# Reshaping a nanobody against an abasic site processing protein

The target was the abasic site processing protein from Magnetospirillum, possibly a single domain of it, and the binder was a 122-residue nanobody. All structures and binding effects described here came from computation rather than measurement.

Target sequence: MCSRFQQLGRRVNPTDFATILLAGGDGRMRWGLTVDWDRRPLINARAETLGQKPTFRRLLGNRLVIPADLWWEWRDARRYRLGLDSGLAMGFAGLFDGECFTIVTRPALSALAAIHDRMPVVLGEKAQADWLAGGDVATLLAQPDLAYRADACDPVPAQGELF

Starting nanobody: EVQLQASGGGFVQPGGSLRLSCAASGSTDIDYSVGWFRQAPGKEREFVSAISSNFELVSYYADSVKGRFTISRDNSKNTVYLQMNSLRAEDTATYYCAPAFGFLLRSLSAYWGQGTQVTVSS

Predicted complex (target, then binder):
Amino acid sequence: MCSRFQQLGRRVNPTDFATILLAGGDGRMRWGLTVDWDRRPLINARAETLGQKPTFRRLLGNRLVIPADLWWEWRDARRYRLGLDSGLAMGFAGLFDGECFTIVTRPALSALAAIHDRMPVVLGEKAQADWLAGGDVATLLAQPDLAYRADACDPVPAQGELF
Amino acid sequence: EVQLQASGGGFVQPGGSLRLSCAASGSTDIDYSVGWFRQAPGKEREFVSAISSNFELVSYYADSVKGRFTISRDNSKNTVYLQMNSLRAEDTATYYCAPAFGFLLRSLSAYWGQGTQVTVSS
Repeated sequence: MCSRFQQLGRRVNPTDFATILLAGGDGRMRWGLTVDWDRRPLINARAETLGQKPTFRRLLGNRLVIPADLWWEWRDARRYRLGLDSGLAMGFAGLFDGECFTIVTRPALSALAAIHDRMPVVLGEKAQADWLAGGDVATLLAQPDLAYRADACDPVPAQGELF
Repeated sequence: EVQLQASGGGFVQPGGSLRLSCAASGSTDIDYSVGWFRQAPGKEREFVSAISSNFELVSYYADSVKGRFTISRDNSKNTVYLQMNSLRAEDTATYYCAPAFGFLLRSLSAYWGQGTQVTVSS
């Protein structure tokens, strides 16, 4: 589950505002959909079930892209920085409701699966345009994989470094 | 909000050189990828070059400028440079720098600063 990413050198956590791209221009929205039946914000939406889950099905017309420098995952008390092998910014597929957004996720690609079983849906430049125009989710997921890189950045923090 | 400011433009004869600078306003480090873009009158803004920051410094160039332009980053000065050599008349444009979200189809207009004019004329 993607629960933290970097945007323009700043860490973005659930409930933070972030820059997002809409078909009509850029904006700022809060990460996490609010629903009446759950106190926890919905920060991810699984691409596999978007058309089946009522909460997300009604939002398939409300698409955005989230620019991100990298994201983090934890495995065995280590933090990993994940991103494109190119080192350039990514565009995550997202959905919005009002001024809140959620990140669309997919099963992690084989190179990343050893770290975590899910990843953001990362869209190449053409796929971002297709997504914003309402393109078919399954077709977008079938696009050739981008090349990814993962680096451990905090293998095991020394005791004093936590404070 | 971070804004990147381009500077260093000017007049130059064909075959000449210029170095453009891109610096963040305020004290925030440029800890993200930066791109150069240009726009000639009556034309759409086009990608020129980009440099990454996330893992290794990797540089990217539009085909029209490969071999003539070099992008670089000086982290001690928090500045990205575009060295432009062997300039041609078709390089005449206003040059902008912005976060490398410009690989996205949509430019982030809130992040565009003022451009710097480069004019290549005999």

Numbering runs sequentially along each chain, without an antibody scheme. At the start, the nanobody's CDR1 rested on target Leu8 and the loop around Gly87 and Leu88. CDR2 shared that loop and extended to Asp69 and Arg149, while CDR3 spread from Leu8 and Ala89 toward Leu21 and Asp26. Each step modified the best design so far, called the incumbent.

## Step 1: Position 58

Lysine went in place of the binder's Val58, a CDR2 residue that only grazed target Ser86. The substitution was expected to improve binding, and the variant became the incumbent.

Lys58 packed on Ser86 and formed a salt bridge and a backbone hydrogen bond with target Asp85. Its long, positive side chain probably reached an acidic partner that valine could not use.

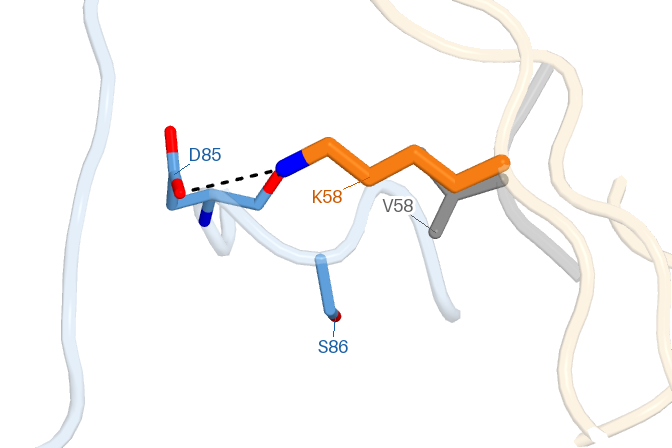
Lysine in place of Val58 near Asp85 and Ser86, with the old side chain gray, the new one orange and target residues blue. Each close-up shows one of several predicted models, with close polar atoms joined by dashes; the text follows the consensus of the predictions, so the two can differ.

## Step 2: Positions 54, 99 and 111

The binder received tryptophan in place of Asn54, glycine in place of Pro99 and glutamate in place of Tyr111. Asn54 had hydrogen-bonded to the backbone of target Asp69, Pro99 and Tyr111 had packed on Leu8, and Tyr111 had hydrogen-bonded to Thr19.

This variant fell far short of the incumbent in predicted binding and could not be placed reliably. Stripping cover from Leu8 or crowding position 54 could each have been responsible.

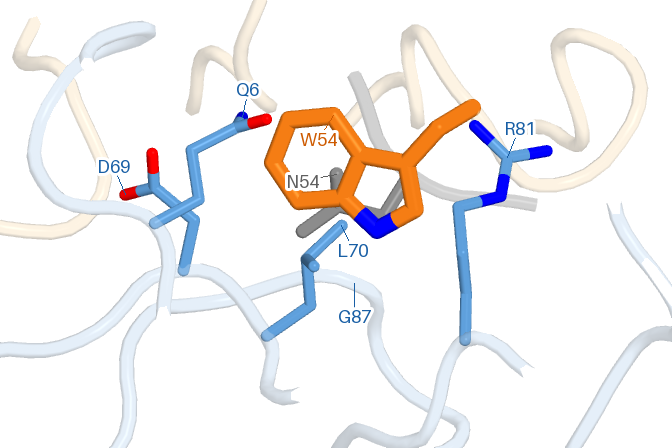
Tryptophan in place of Asn54, with target Gln6, Asp69, Leu70, Arg81 and Gly87.

## Step 3: Position 55

Asparagine went in place of Phe55, whose ring lay against target Gly83, Arg149 and Asp151. In the model, this strongly disfavored complex formation.

Asn55 found no lasting contact, and neighboring Asn54 lost its bond to target Asp69. Glycine leaves room for a flat ring to approach a strand closely, and a small amide probably could not fill that space.

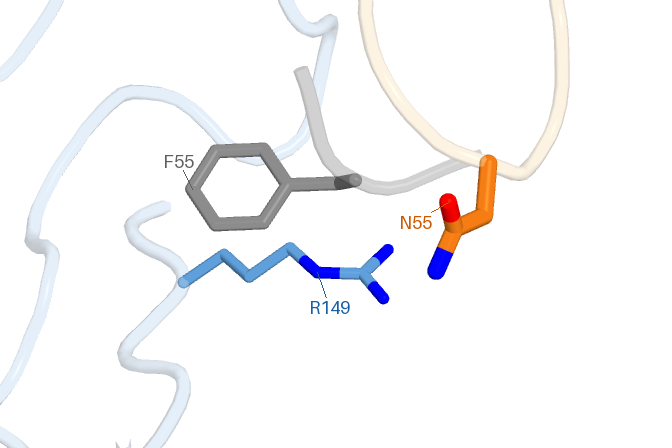
Asparagine in place of Phe55 near target Arg149, with the old binder laid onto the new pose.

## Step 4: Position 106

Lysine went in place of Arg106, a CDR3 residue that just brushed target Glu125. The variant was predicted to associate about as readily as the incumbent, which stayed.

Lys106 made no persistent contact. Swapping positive side chains at the rim apparently mattered little.

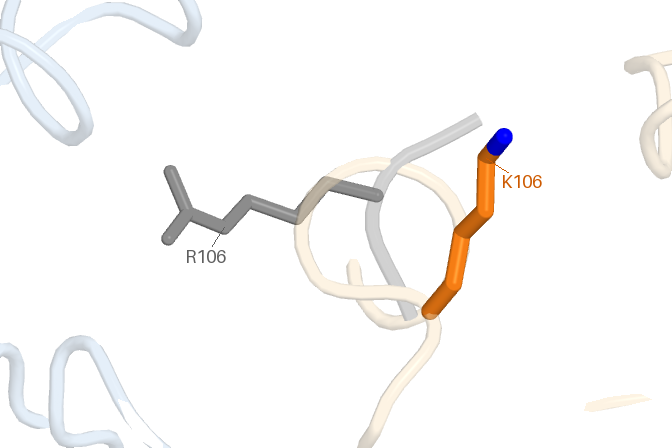
Lysine in place of Arg106, with the old binder laid onto the new pose and no target residue close enough to draw.

## Step 5: Positions 52, 53 and 102

The binder took glycine in place of both Ser52 and Ser53, and alanine in place of Gly102. Ser52 had packed on target Gly87, Ser53 had grazed it, and Gly102 had no regular partner.

The combination was expected to weaken binding greatly, and no dependable pose emerged. Adjacent glycines may have loosened CDR2, or alanine may have strained CDR3.

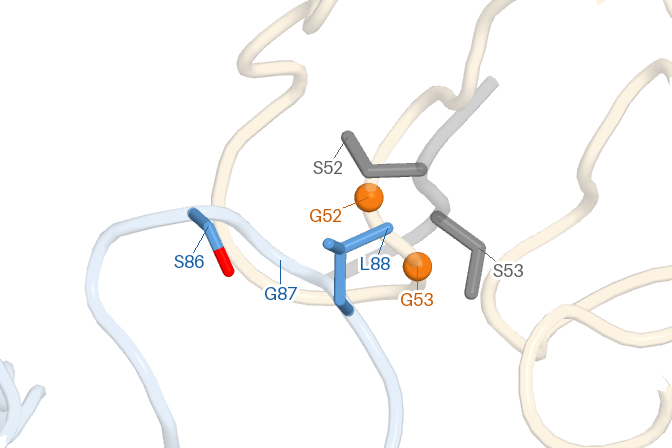
Glycine in place of Ser52 and Ser53, beside target Ser86, Gly87 and Leu88.

## Step 6: Position 32

Serine went in place of Tyr32, the CDR1 residue resting on target Leu8. The resulting binder underperformed the incumbent in modelled binding.

Ser32 only skimmed target Leu8, Gly9 and Asp69. Despite new contacts in CDR2, Asn54 again lost its bond to Asp69. Serine was probably too small and polar to cover the leucine.

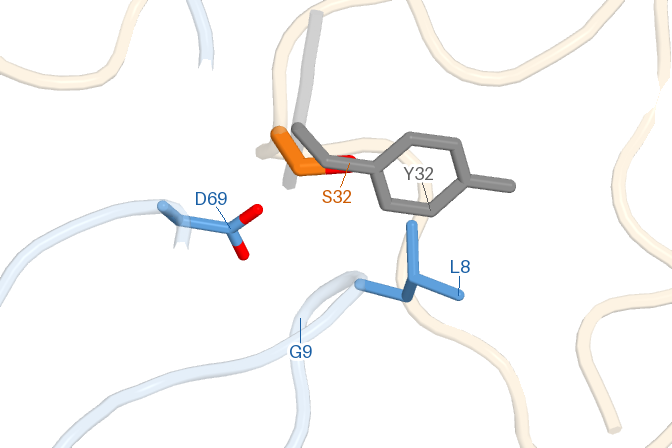
Serine in place of Tyr32, with target Leu8, Gly9 and Asp69.

## Step 7: Positions 32, 52 and 100

This step put asparagine in place of Tyr32, tyrosine in place of Ser52 and isoleucine in place of Ala100. The originals had touched target Leu8, Gly87 and, faintly, Ala89, respectively.

Together they were predicted to disfavor complex formation heavily, leaving the pose uncertain. Losing the ring over Leu8 echoed step 6, although a bulky tyrosine against Gly87 may also have hurt.

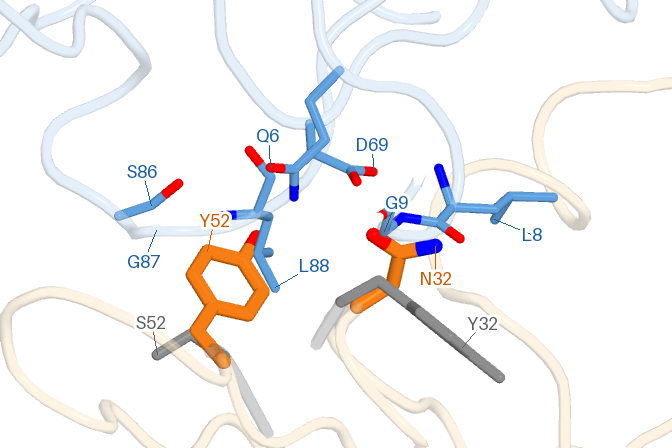
Tyrosine in place of Ser52 and asparagine in place of Tyr32, laid onto the earlier pose near target Leu8 and Gly87.

## Step 8: Positions 33, 55, 101 and 108

The substitutions were threonine in place of Ser33, histidine in place of Phe55, valine in place of Phe101 and isoleucine in place of Leu108. Ser33 had hydrogen-bonded to the backbone of target Gly87, and Phe55 had covered Gly83. Phe101 had packed on Leu8, Pro67 and Ala89, and Leu108 on Leu21 and Asp26.

The variant was modelled as associating far less readily and had no trustworthy pose. Giving up both phenylalanines plausibly cost too much packing, but no single substitution could be blamed.

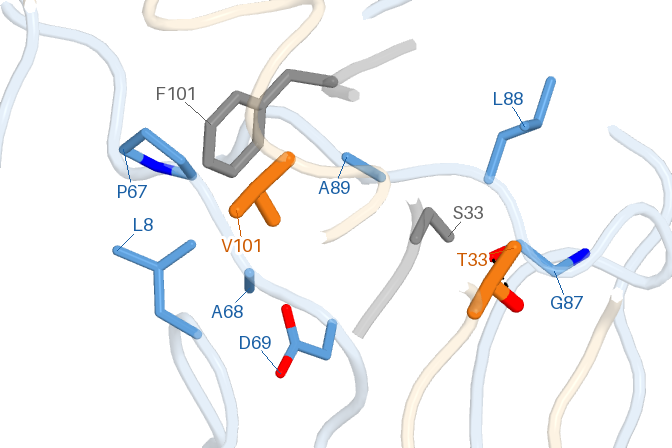
Valine in place of Phe101 and threonine in place of Ser33, near target Leu8, Pro67, Gly87 and Ala89.

## Step 9: Positions 31, 32, 53 and 55

The binder received threonine in place of Asp31, phenylalanine in place of Tyr32, glycine in place of Ser53 and tryptophan in place of Phe55. Asp31 had grazed target Gln6, Gly9 and Asp69, and Ser53 had grazed Gly87. The two rings had covered Leu8 and the Gly83 patch, respectively.

The set was expected to improve binding, and it became the incumbent.

Trp55 kept the old contacts, added target Arg81, Leu82 and Asp85, and hydrogen-bonded to the backbone of Leu84. Tryptophan offers both a broader ring and an NH donor, which may explain the fit. Gly53 bonded backbone to backbone with Gly87, Phe32 still covered Leu8, and Thr31 stayed peripheral. Credit belonged to the group.

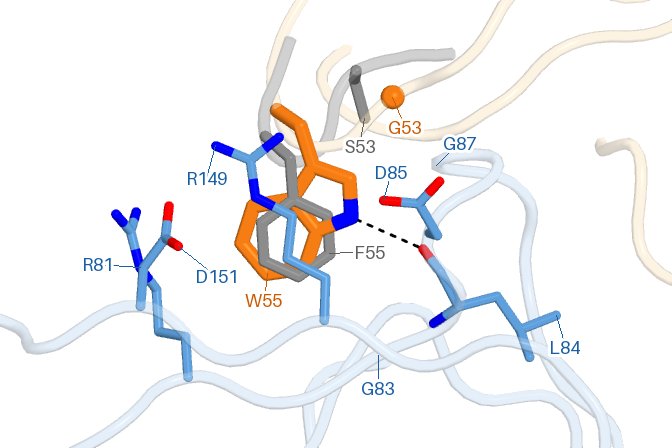
Tryptophan in place of Phe55 and glycine in place of Ser53, with target Arg81, Gly83, Leu84, Gly87 and Arg149.

## Step 10: Positions 103, 104 and 107

CDR3 took glutamate in place of Phe103, isoleucine in place of Leu104 and glycine in place of Ser107. Phe103 had brushed target Glu125, Leu104 had packed on it, and Ser107 had rested on Gly25.

This binder roughly matched the incumbent in predicted binding and was not kept. Glu103 met target Leu146, Ile104 stayed on Glu125, and Gly107 lost contact, suggesting a fairly tolerant edge.

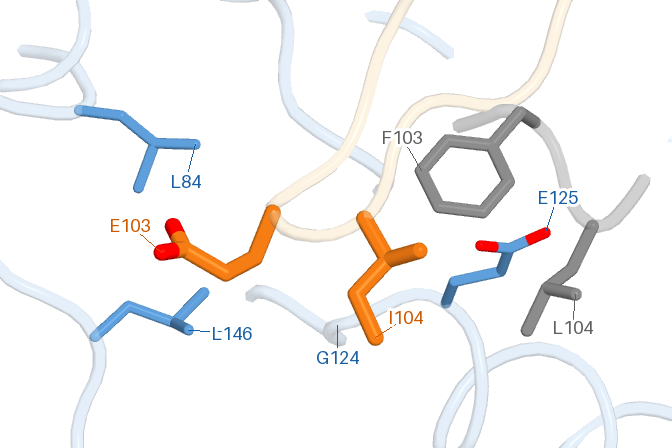
Isoleucine in place of Leu104 and glutamate in place of Phe103 near target Glu125 and Leu146, with the old binder laid onto the new pose.

## Step 11: Positions 33, 100 and 110

This step put alanine in place of Ser33, phenylalanine in place of Ala100 and arginine in place of Ala110. Ser33 had packed on target Leu88 and hydrogen-bonded to the backbone of Ala89. Ala100 had grazed Ala89, and Ala110 had bonded to Asp26 through its backbone.

The trio was computed to favor complex formation and was carried forward as the incumbent.

Ala33 and Phe100 both packed on target Leu88, while Arg110 lay against Arg28 and formed a salt bridge with Asp26. Nonpolar cover and charge pairing may both have helped.

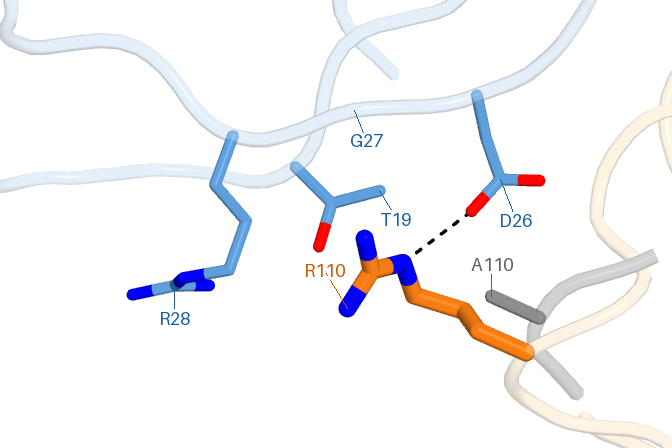
Arginine in place of Ala110, with target Thr19, Asp26, Gly27 and Arg28.

## Step 12: Positions 32, 103, 107 and 110

Leucine went in place of both Phe32 and Phe103, arginine in place of Ser107 and proline in place of Arg110. The old residues had contacted target Leu8, Glu125, Leu21 and Asp26, respectively.

The variant was predicted to associate much less readily than the incumbent. Both leucines kept their partners, and Arg107 hydrogen-bonded to the backbone of target Ala23. However, Pro110 could not form the salt bridge, and neighboring Tyr111 lost target Thr19. Proline may have distorted this end of CDR3, though its effect was not isolated.

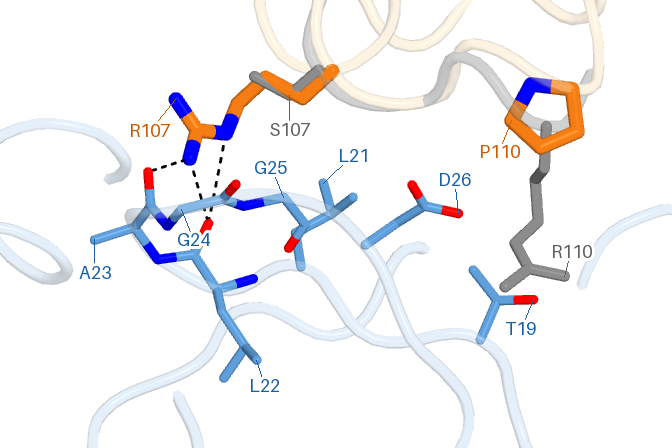
Proline in place of Arg110 and arginine in place of Ser107, near target Thr19, Leu21, Ala23 and Asp26.

## Step 13: Positions 52, 99 and 109

The binder took threonine in place of Ser52, aspartate in place of Pro99 and asparagine in place of Ser109. Ser52 had packed on target Gly87, Pro99 had packed on Leu8, and the Ser109 backbone had bonded to Asp26.

These substitutions were expected to weaken binding sharply. Thr52 and Asp99 kept their partners, but Asn109 disengaged and Gly53 lost its bond to target Gly87. A charge against Leu8, or an extra methyl beside Gly87, could have been costly.

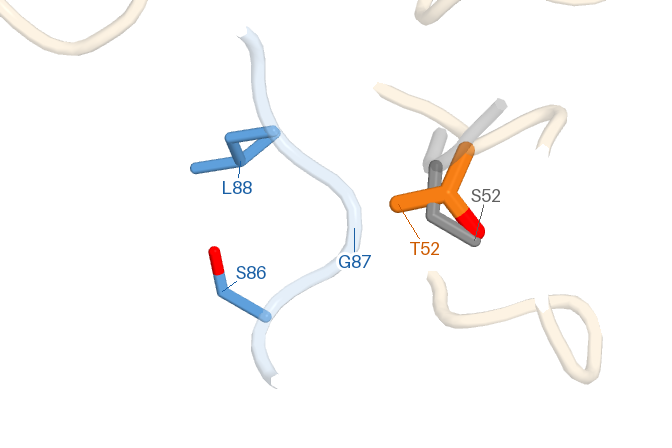
Threonine in place of Ser52, with target Ser86, Gly87 and Leu88.

## Step 14: Positions 52, 54, 100 and 103

The substitutions were glycine in place of Ser52, threonine in place of Asn54, alanine in place of Phe100 and leucine in place of Phe103. The originals had engaged target Gly87, Asp69, Leu88 and Glu125, respectively.

This binder trailed the incumbent in computed binding. Gly52 barely reached the target, and Thr54 traded the Asp69 bond for packing on Leu70. Ala100 left Leu88 for a backbone bond with Ala89, while Leu103 held on to Glu125. The new contacts apparently did not repay the losses.

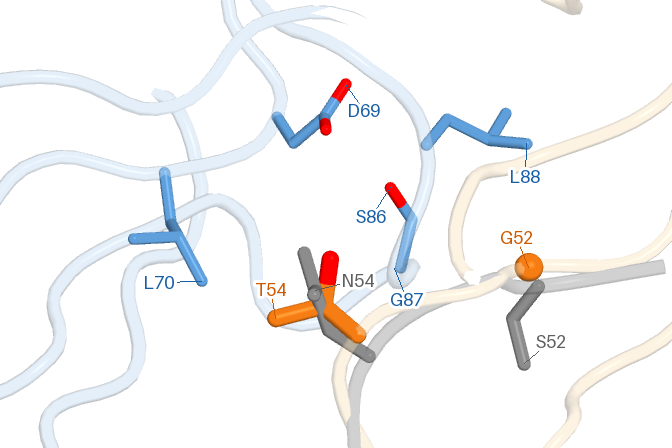
Threonine in place of Asn54 and glycine in place of Ser52, near target Asp69, Leu70 and Gly87.

## Step 15: Positions 53, 54 and 107

This step put arginine in place of Gly53, histidine in place of Asn54 and aspartate in place of Ser107. Gly53 and Asn54 had bonded to the target backbone at Gly87 and Asp69, and Ser107 had packed on Leu21.

The changes were predicted to disfavor complex formation. Both bonds disappeared, although His54 hydrogen-bonded to target Gln6 and packed on Leu70. Asp107 only brushed Gly25 and Asp26, where like charges may have repelled.

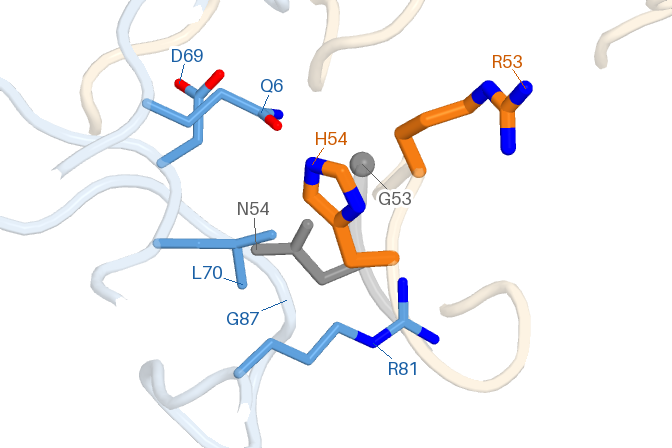
Histidine in place of Asn54 and arginine in place of Gly53, with target Gln6, Asp69, Leu70 and Gly87.

## Step 16: Position 108

Histidine went in place of Leu108, which packed on target Asp26. The variant was modelled as associating about as readily as the incumbent, which remained.

His108 only grazed Asp26, while the backbone of Arg110 gained a hydrogen bond to it, perhaps offsetting the loss.

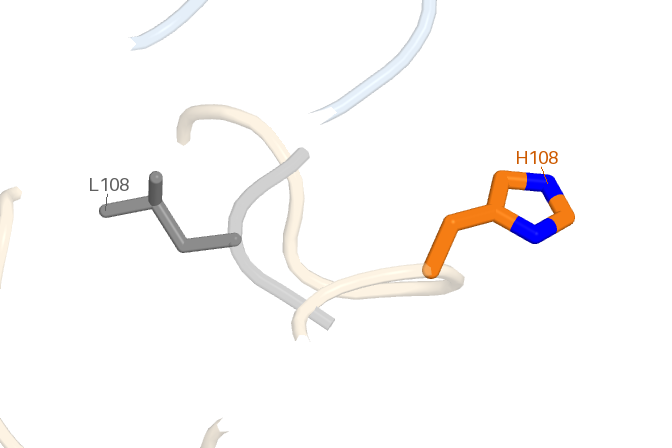
Histidine in place of Leu108, with the old binder laid onto the new pose and no target residue close enough to draw.

## What this target wants

The best design came from step 11 and carried Thr31, Phe32, Ala33, Gly53, Trp55, Lys58, Phe100 and Arg110. It was predicted to bind far better than the start, with a confidently modelled interface.

Final nanobody: EVQLQASGGGFVQPGGSLRLSCAASGSTDITFAVGWFRQAPGKEREFVSAISGNWELKSYYADSVKGRFTISRDNSKNTVYLQMNSLRAEDTATYYCAPFFGFLLRSLSRYWGQGTQVTVSS

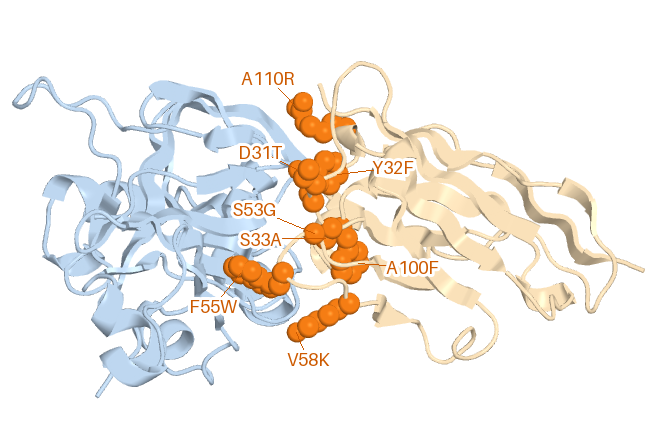
The final complex, with the target pale blue, the binder pale orange and side chains that differ from the start as orange spheres.

The predictions favored aromatic rings at binder position 55, over target Gly83, and at 32, over Leu8. Small polar replacements hurt at both, even alone. A positive side chain at 58, paired with target Asp85, was the only gain traced to one substitution.

Evidence from grouped substitutions also favored arginine at 110 for target Asp26, and Ala33 and Phe100 against Leu88. It supported keeping Pro99, Phe101 and Tyr111 around Leu8, and the compact Ser52, Gly53 and Asn54 along the target backbone at Gly87 and Asp69.

Binder positions 103, 104, 106 and 108 tolerated some change without predicted gain. The models argued against bulk at 52 to 54, acidic residues beside Leu8 or Asp26, and proline at 110.